# Reading a nanobody interface with a Leptospira antitoxin

The starting design is a 126-residue nanobody that sits against the helices of its target, a ribbon-helix-helix antitoxin from Leptospira.

Target sequence: MNSNLKEIDAVTEQLKSVQLALDYFKEKQLKRESVSEAAVEFVEKASLVLDRAERSEITLSEDQRRKIKNNLLKIRASLVKNQE

Starting design: EVQLVESGGGVVQPGGSLRLSCAASIFTLSFNSMYWYRQAAGIERELIASILAGVLHNYVDSVKGRFTISRDNSENTMYLQMNSLRAEDTGLYYCAKGSLRRISGSGRAKLVPDVWGQGTLVTVSS

Predicted structure:
């Protein structure tokens, strides 16, 4: 019981951190401001969460994994387009 | 525990080329931010090139057009191709991996290098 609640709280904290970074990226994009810093931060946070899930340090649903991975790849692609 | 090992340093004449390697032992490079730094005698380490988020390449002006950073995800290795070498390029070359550090009082984070290799020596002399 307590270990499951503790794991859920840790996953919730990780997902909130990723969502905050995503929201910040979207805010910069909507304001047509430079997105590079926000994009780098998001990609690093998302990759950390996916890596921890792959190592079984946290548990993510298939839907959570897919959504995070899709956003990671899309936002990473925006960094390539910004490269001179 | 993450470990980085540089190799490929050596002695080369001005105008010559070298390719440095940075092998990572524990983590996947495909999405991580990685850096090349160099340190000449009596000077602090200086950033010379980076791959941010695995895709965004940056260079300082003094090496643009001469140095190329790249990576091979299948080998978990980052490279620095150095062409048209000059005496002022002499020094110890380090690779580094970035990690996220929280900005005080914020849910945001700043990317900083915090895992370092031991360095590989490059000497450019006649």
């Amino acid at each position: 019981m307590n270990s499951n609640l503790k794991e859920i709280d840790a996953v919730t904290e990780q997902l909130k951190s990723v969502q905050l970074a995503l929201d910040y990226f979207k805010e910069k994009q909507l304001k047509r401001e430079s997105v590079s810093e926000a994009a780098v931060e998001f990609v690093e946070k998302a990759s950390l969460v996916l890596d921890r899930a792959e190592r079984s340090e946290i548990t993510l649903s298939e839907d959570q994994r897919r959504k995070i991975k899709n956003n990671l790849l899309k936002i990473r692609a925006s960094l390539v387009k910004n490269q001179e | 525990e993450v470990q980085l090992v540089e190799s490929g340093g050596g002695v080369v004449q001005p105008g010559g080329s070298l390719r440095l390697s940075c092998a990572a032992s524990i983590f996947t490079l495909s999405f991580n931010s990685m850096y090349w730094y160099r340190q000449a005698a009596g000077i602090e380490r200086e950033l010379i090139a980076s791959i941010l988020a695995g895709v965004l390449h940056n260079y300082v002006d003094s090496v643009k057009g001469r140095f190329t950073i790249s990576r091979d995800n299948s080998e978990n290795t980052m490279y620095l191709q150095m062409n048209s070498l000059r005496a002022e390029d002499t020094g110890l070359y380090y690779c580094a991996k970035g990690s996220l550090r929280r900005i005080s009082g914020s849910g945001r984070a700043k990317l900083v290098p915090d895992v370092w290799g031991q360095g590989t020596l490059v000497t450019v002399s006649s």

Numbering is sequential along each chain, not by an antibody scheme. In CDR1, the binder's F31 rests against target V43, S47, L72, L73 and R76. CDR2 covers a nearby patch that includes target V40 and L79, while CDR3 reaches the target's charged E37, E41, E44 and K45. Every structure and every effect on binding here comes from a computer prediction, not a measurement.

Each trial is built on and compared with the working design, the best so far.

## Trial 1

The binder's L100 touches target E44 and K45. Its R108 hydrogen-bonds to target Y24 and forms salt bridges with E37 and E41. Is L100→R with R108→K likely to harm binding?

Prediction: Yes, likely harmful. The variant cannot be placed reliably. Lysine keeps arginine's charge but not its hydrogen-bonding geometry, and R100 might repel target K45, so either could be responsible.

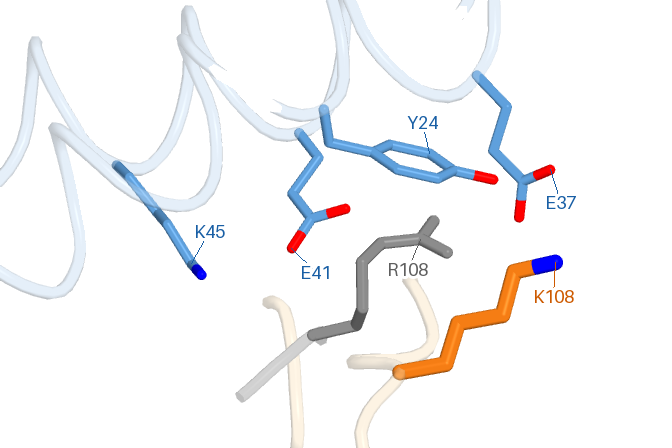
R108→K, overlaid on the earlier pose, with the old side chain gray, the new one orange and target Y24, E37, E41 and K45 blue. In every panel, a dashed line is a polar contact in that particular model; the text follows the consensus of the predictions, so the two can differ.

## Trial 2

The binder's G54 grazes target R76. With G54→R and, at the salt-bridging position, R108→H, is binding increased, decreased or unchanged?

Prediction: Decreased. No dependable pose emerges. Histidine, shorter and mostly neutral, may lose the salt bridges, and R54 may be repelled by target R76.

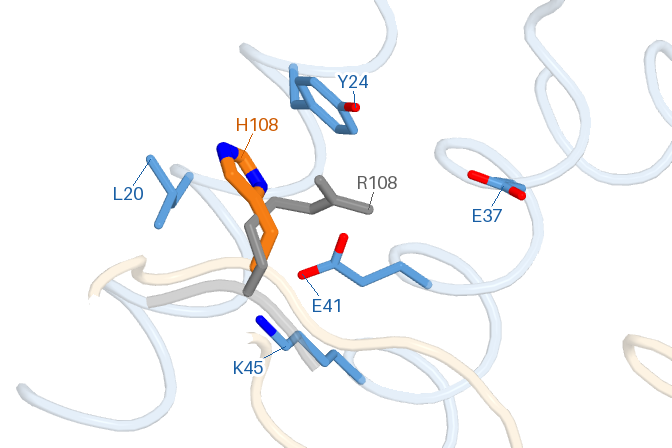
R108→H beside target Y24, E37 and E41.

## Trial 3

The binder's I26 has no steady contact, while its G107 backbone hydrogen-bonds to target K45. After I26→L and G107→E, would you say the binder attaches better?

Prediction: No, about as before. The L26 backbone bonds to target R55, and E107 touches target L20 in place of the K45 bond. Gains and losses may cancel, and neither substitution is kept.

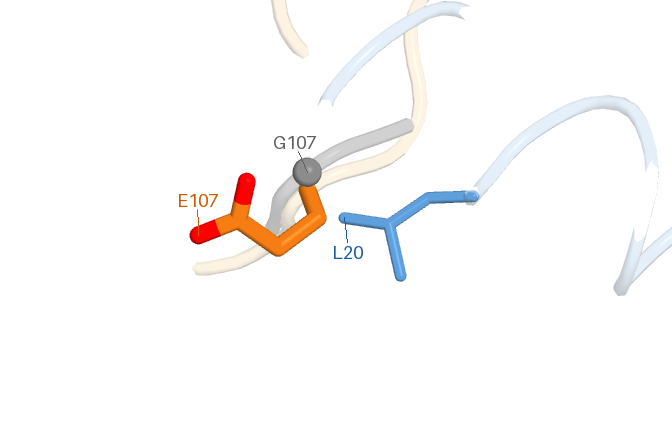
G107→E beside target L20.

## Trial 4

The binder's S33 hydrogen-bonds to target E44 through both backbone and side chain. What is the likely effect of S33→K?

Prediction: Likely a loss in binding. The pose is uncertain. Lysine beside glutamate looks attractive, but a long side chain probably cannot fit where serine approaches so closely.

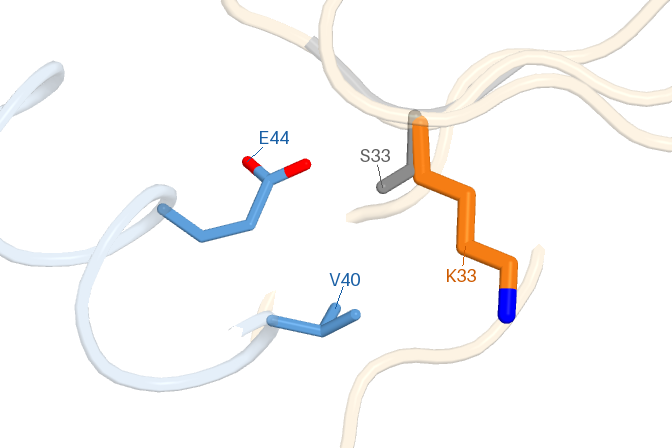
S33→K, overlaid on the earlier pose, near target V40 and E44.

## Trial 5

G107→Q and R108→L alter the binder segment that meets target K45, Y24, E37 and E41. Is the pair likely to be harmful?

Prediction: Yes, likely harmful to binding. No trustworthy contacts can be read. Leucine cannot form salt bridges, a plausible cost, although glutamine's share is not isolated.

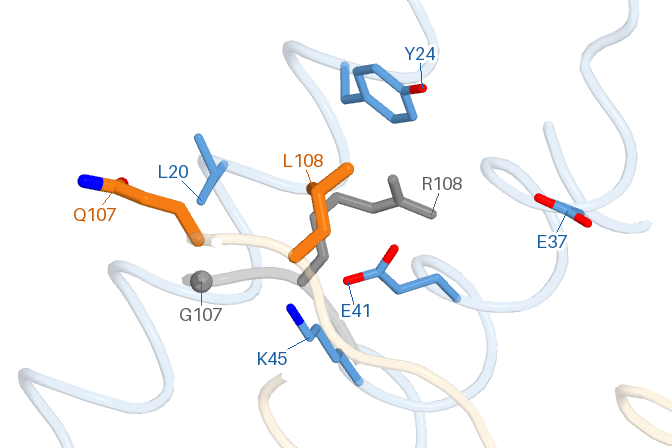
G107→Q and R108→L near target Y24, E37, E41 and K45.

## Trial 6

S33→R replaces the binder's serine that bonds to target E44. How would you classify binding: increased, decreased or unchanged?

Prediction: Decreased. The binder finds no convincing placement. Arginine can pair well with a carboxylate, so its resemblance to lysine here suggests that room matters more than opposite charge.

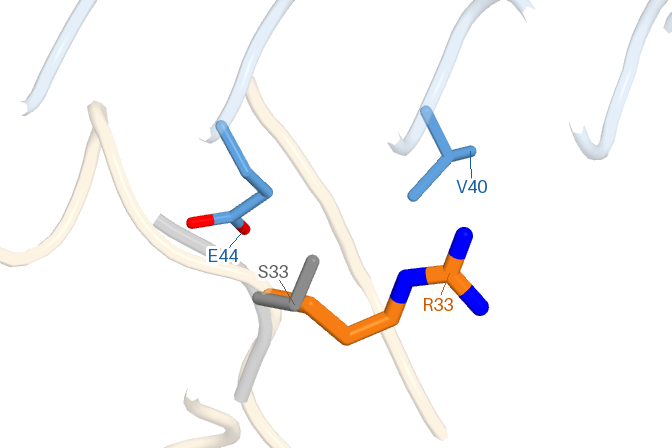
S33→R, overlaid on the earlier pose, near target V40 and E44.

## Trial 7

In CDR3, L111 leans on target E44. Can you say whether the binder attaches better after L111→I?

Prediction: No, it attaches less well. With the pose unresolved, contacts offer no explanation. Isoleucine branches nearer the backbone than leucine, which might disturb the loop.

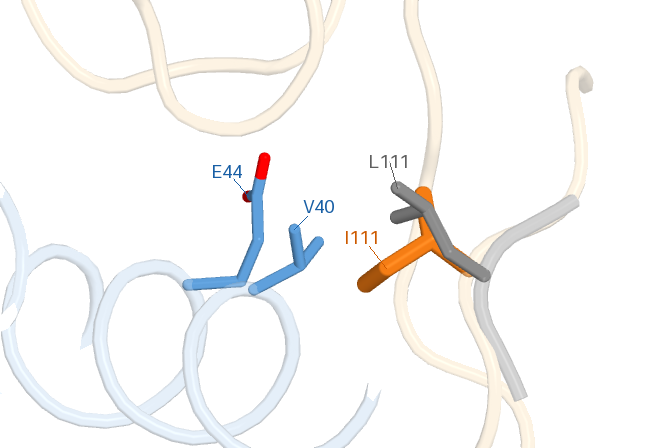
L111→I, overlaid on the earlier pose, near target V40 and E44.

## Trial 8

The binder's V55 nestles against target R76, L79 and V80, and its S33 bonds to target E44. What is the likely effect of V55→D with S33→K?

Prediction: Likely a loss in binding. There is no reliable pose. Aspartate may suit the greasy neighbors poorly, but S33→K is already unfavorable alone, so V55→D cannot be judged separately.

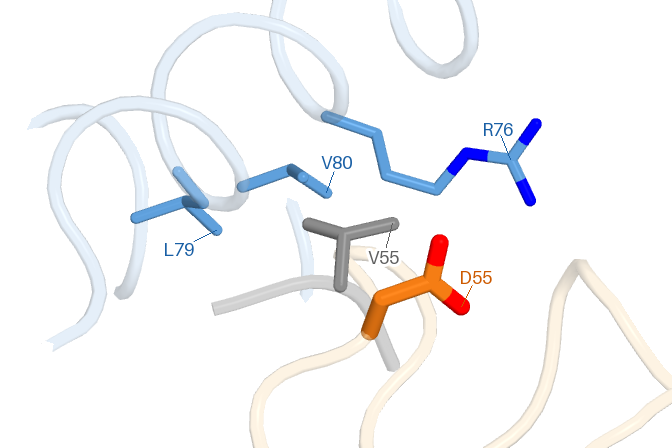
V55→D beside target R76, L79 and V80.

## Trial 9

The binder's A53 lies against target V40 and V43, and its R108 engages target Y24, E37 and E41. Is A53→K with R108→Y likely to harm binding?

Prediction: Yes, likely harmful. The placement is doubtful. Lysine brings bulk and charge to a nonpolar contact, while tyrosine gives up the charge that pairs with the glutamates. Either may contribute.

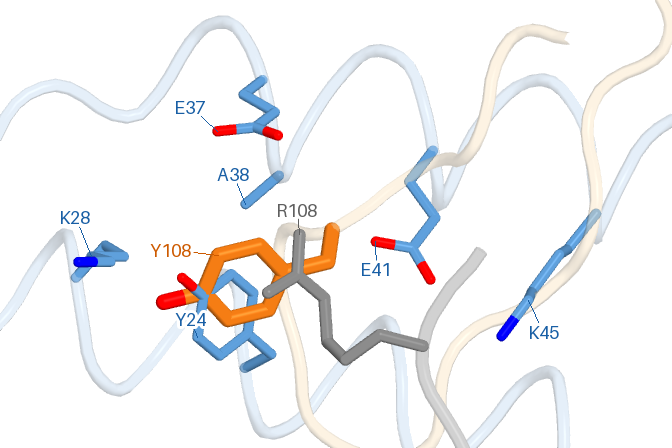
R108→Y, overlaid on the earlier pose, near target Y24, K28, E37 and E41.

## Trial 10

The binder's N32 only brushes target E44 and S47. Does N32→F leave binding increased, decreased or unchanged?

Prediction: Decreased. No clear pose results. Light contact need not mean spare room, and an aromatic ring may crowd the target helix.

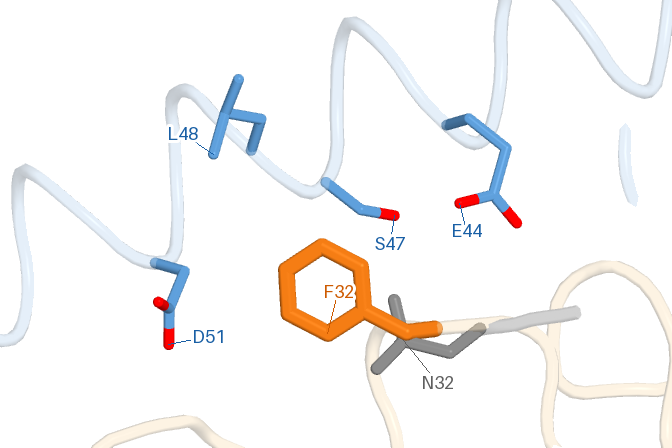
N32→F beside target E44, S47, L48 and D51.

## Trial 11

In CDR2, L52 makes a hydrophobic contact with target V40. Would you say the binder attaches better after L52→T?

Prediction: No, it attaches less well. Its position becomes uncertain. Threonine is shorter and more polar, and probably covers the valine less effectively.

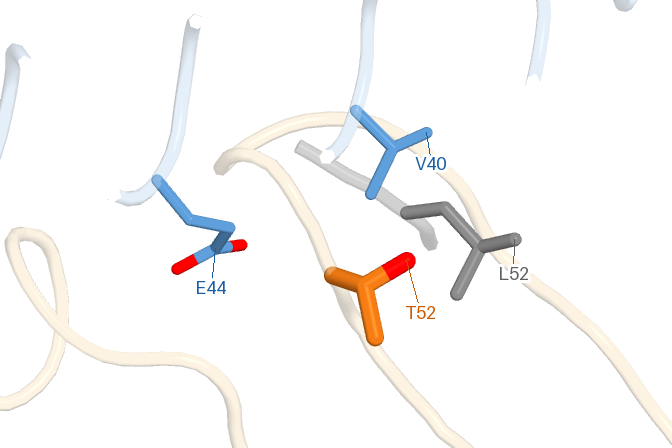
L52→T near target V40 and E44.

## Trial 12

S33→P puts a ring where the binder's serine hydrogen-bonds to target E44. What is the likely effect?

Prediction: Likely a loss in binding. The complex is poorly defined. Proline lacks the hydroxyl and constrains the backbone. Together with lysine and arginine, it suggests a close fit that suits a small, polar residue.

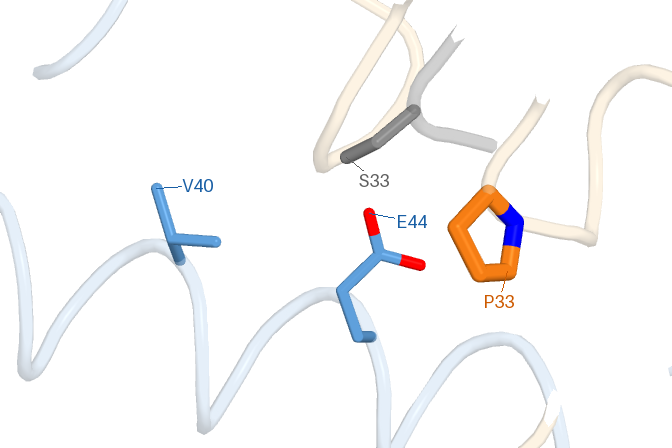
S33→P near target V40 and E44.

## Trial 13

The binder's G54 lies at the edge of target R76, and its L100 touches target E44 and K45. Are G54→E and L100→K together likely to harm binding?

Prediction: Yes, likely harmful. Each new charge has a possible partner, yet no firm pose appears. Losing glycine's flexibility or leucine's nonpolar surface may outweigh any attraction.

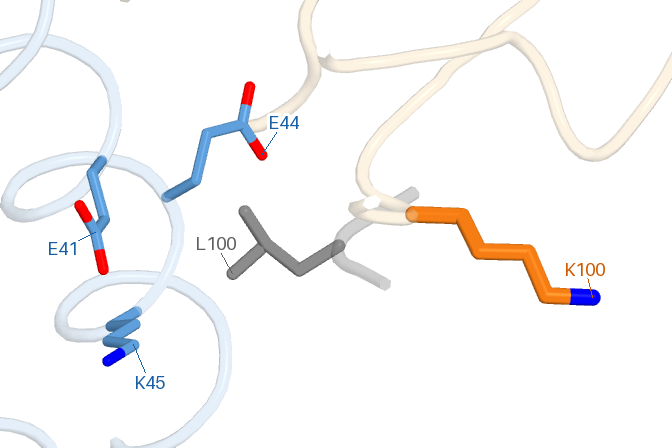
L100→K, overlaid on the earlier pose, near target E41, E44 and K45.

## Trial 14

In CDR3, G98 makes no consistent contact with the target. How would you classify binding after G98→N: increased, decreased or unchanged?

Prediction: Increased. N98 presses against target E44 and hydrogen-bonds to it, and the pose shifts. The binder's N32 gains a bond to target S47, and its L111 reaches target K45. In exchange, target E44 loses the binder's S33 backbone bond and L100 contact, and target Y24 loses its bond to R108.

A short amide donating to the carboxylate plausibly explains the gain, though the shift may also help. G98→N enters the working design.

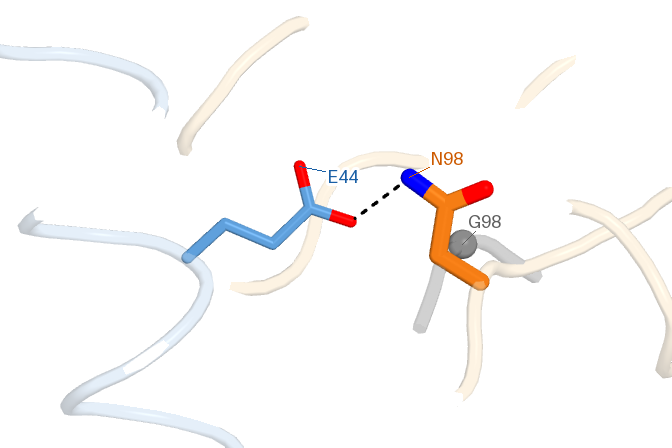
G98→N beside target E44, with the earlier binder overlaid on the variant's pose.

## Trial 15

The binder's L56 rests on target Q83, and its R102 on target E13. After L56→H and R102→F, does the binder attach better?

Prediction: No, it attaches less well. H56 bonds to target Q83 through backbone and side chain, F102 still touches target E13, and the binder's N32 switches its bond from target S47 to D51. These contacts do not readily explain the loss, though removing a positive charge near E13 might matter.

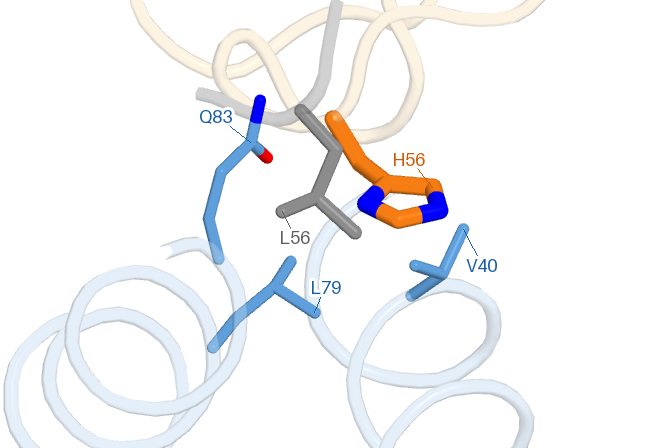
L56→H near target V40, L79 and Q83.

## Trial 16

The binder's L29 skims target D51, while its L56 touches target Q83. What is the likely effect of L29→F with L56→R?

Prediction: Likely a gain in binding. R56 stays against target Q83 and hydrogen-bonds to both it and target S36. F29 has no steady contact, but nearby the binder's S25 backbone bonds to target R55, and its F27 gains packing and a backbone bond with target D51. The bond from binder N32 to target S47 disappears.

Arginine's reach, a resettled CDR1 or both could be responsible. Both substitutions join the working design.

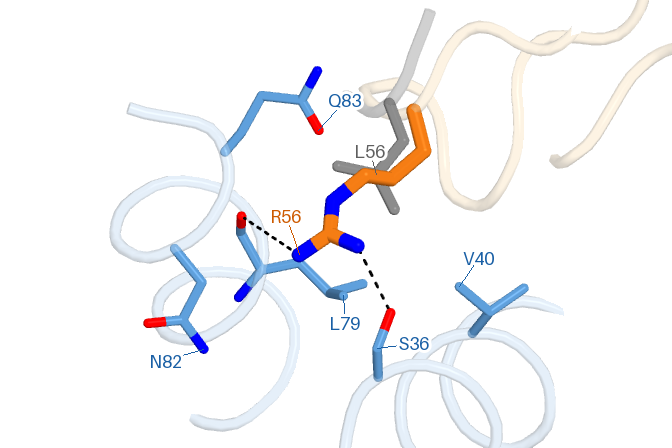
L56→R near target S36, L79, N82 and Q83.

## Trial 17

L52→W enlarges the binder side chain that covers target V40. Is it likely to harm binding?

Prediction: Yes, likely very harmful. The binder can no longer be placed with confidence. Since the smaller threonine also fares poorly, this site seems to need a nonpolar group of about leucine's size.

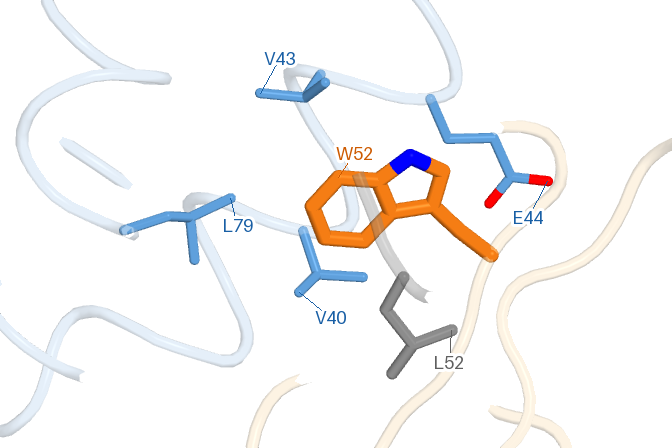
L52→W near target V40, V43, E44 and L79.

## Trial 18

The binder's T28 hydrogen-bonds to the backbone of target S47 and fits against S47, L50 and D51. With T28→I, is binding increased, decreased or unchanged?

Prediction: Decreased, by a large margin. I28 merely grazes target D51. The binder's F27 stops packing against that aspartate, and its A109 loses a backbone bond to target S17. Binder R71 moves away from the like-charged target R76, but this does not compensate. Isoleucine keeps threonine's branching without its hydroxyl, which suggests that the hydroxyl anchors the loop, although added bulk may also hurt.

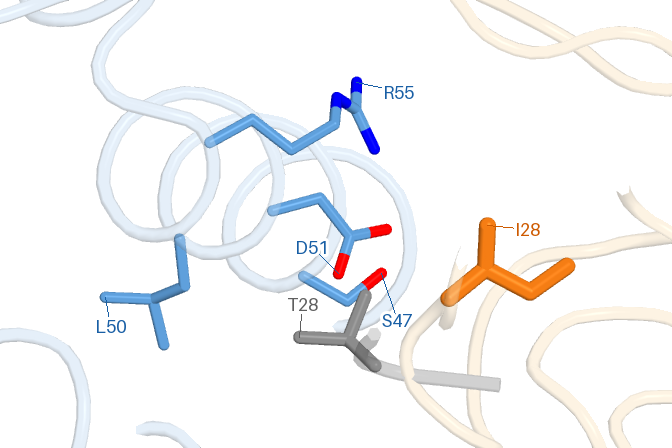
T28→I beside target S47, L50, D51 and R55.

## Trial 19

The binder's N32 now has only glancing contact with target S47 and L48. Would you say the binder attaches better after N32→A?

Prediction: Yes, it attaches better. A32 just brushes target S47, so no new contact explains the gain. Given the loss with phenylalanine, a small side chain may simply fit best, and alanine avoids burying an unpaired amide. The substitution is kept.

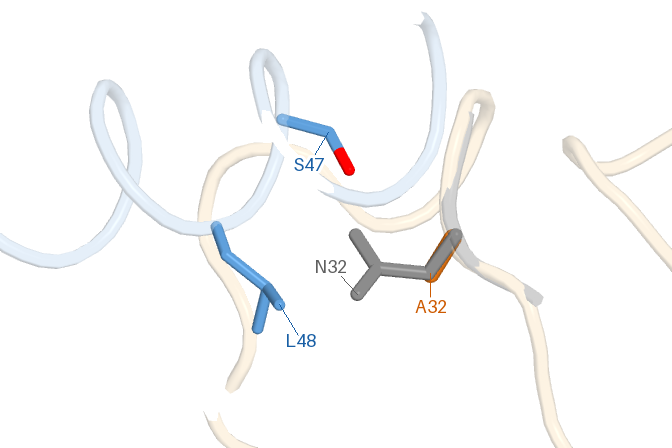
N32→A near target S47 and L48.

## What this target wants from a binder

The best design overall comes from trial 19 and carries L29→F, N32→A, L56→R and G98→N. It is predicted to bind far better than the start, with a confidently modelled interface.

Final design: EVQLVESGGGVVQPGGSLRLSCAASIFTFSFASMYWYRQAAGIERELIASILAGVRHNYVDSVKGRFTISRDNSENTMYLQMNSLRAEDTGLYYCAKNSLRRISGSGRAKLVPDVWGQGTLVTVSS

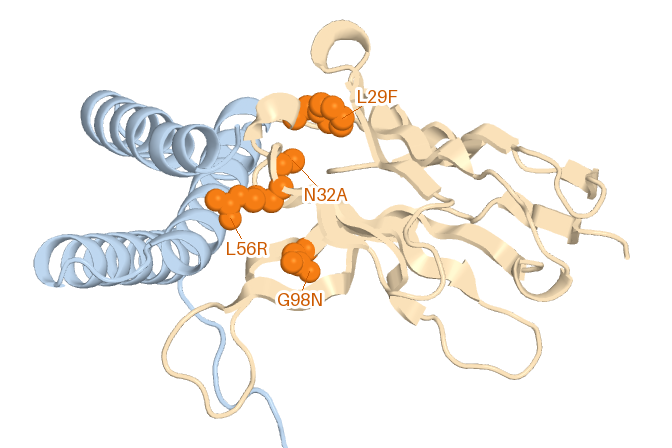
The final complex, with the target pale blue, the binder pale orange and side chains that differ from the start as orange spheres.

In CDR1, the predictions favor a hydroxyl at T28 facing target S47, and small residues at 32 and 33. The binder's aromatic F27 lies on target D51, E54 and R55, and its F31 on target L72, L73 and R76, though neither is varied here.

In CDR2, they favor leucine at 52 against target V40, with the compact A53 and V55 extending the nonpolar contact. Arginine at 56 reaches target S36 and Q83, but its predicted benefit is seen only alongside F29.

In CDR3, they favor a short hydrogen-bond donor at 98 for target E44, and leucine at 111 against target E44 and K45. The binder's L100 and R108 are retained on weaker evidence, since they change only in paired substitutions. R108 also ends up beside target L20 and K16, without its original salt bridges.

The predictions argue against long cations or proline at binder position 33, a bulky ring at 32, threonine or tryptophan at 52, and isoleucine at 28 or 111. Around target E44 in particular, they favor small, neutral, well-placed groups over a large opposite charge.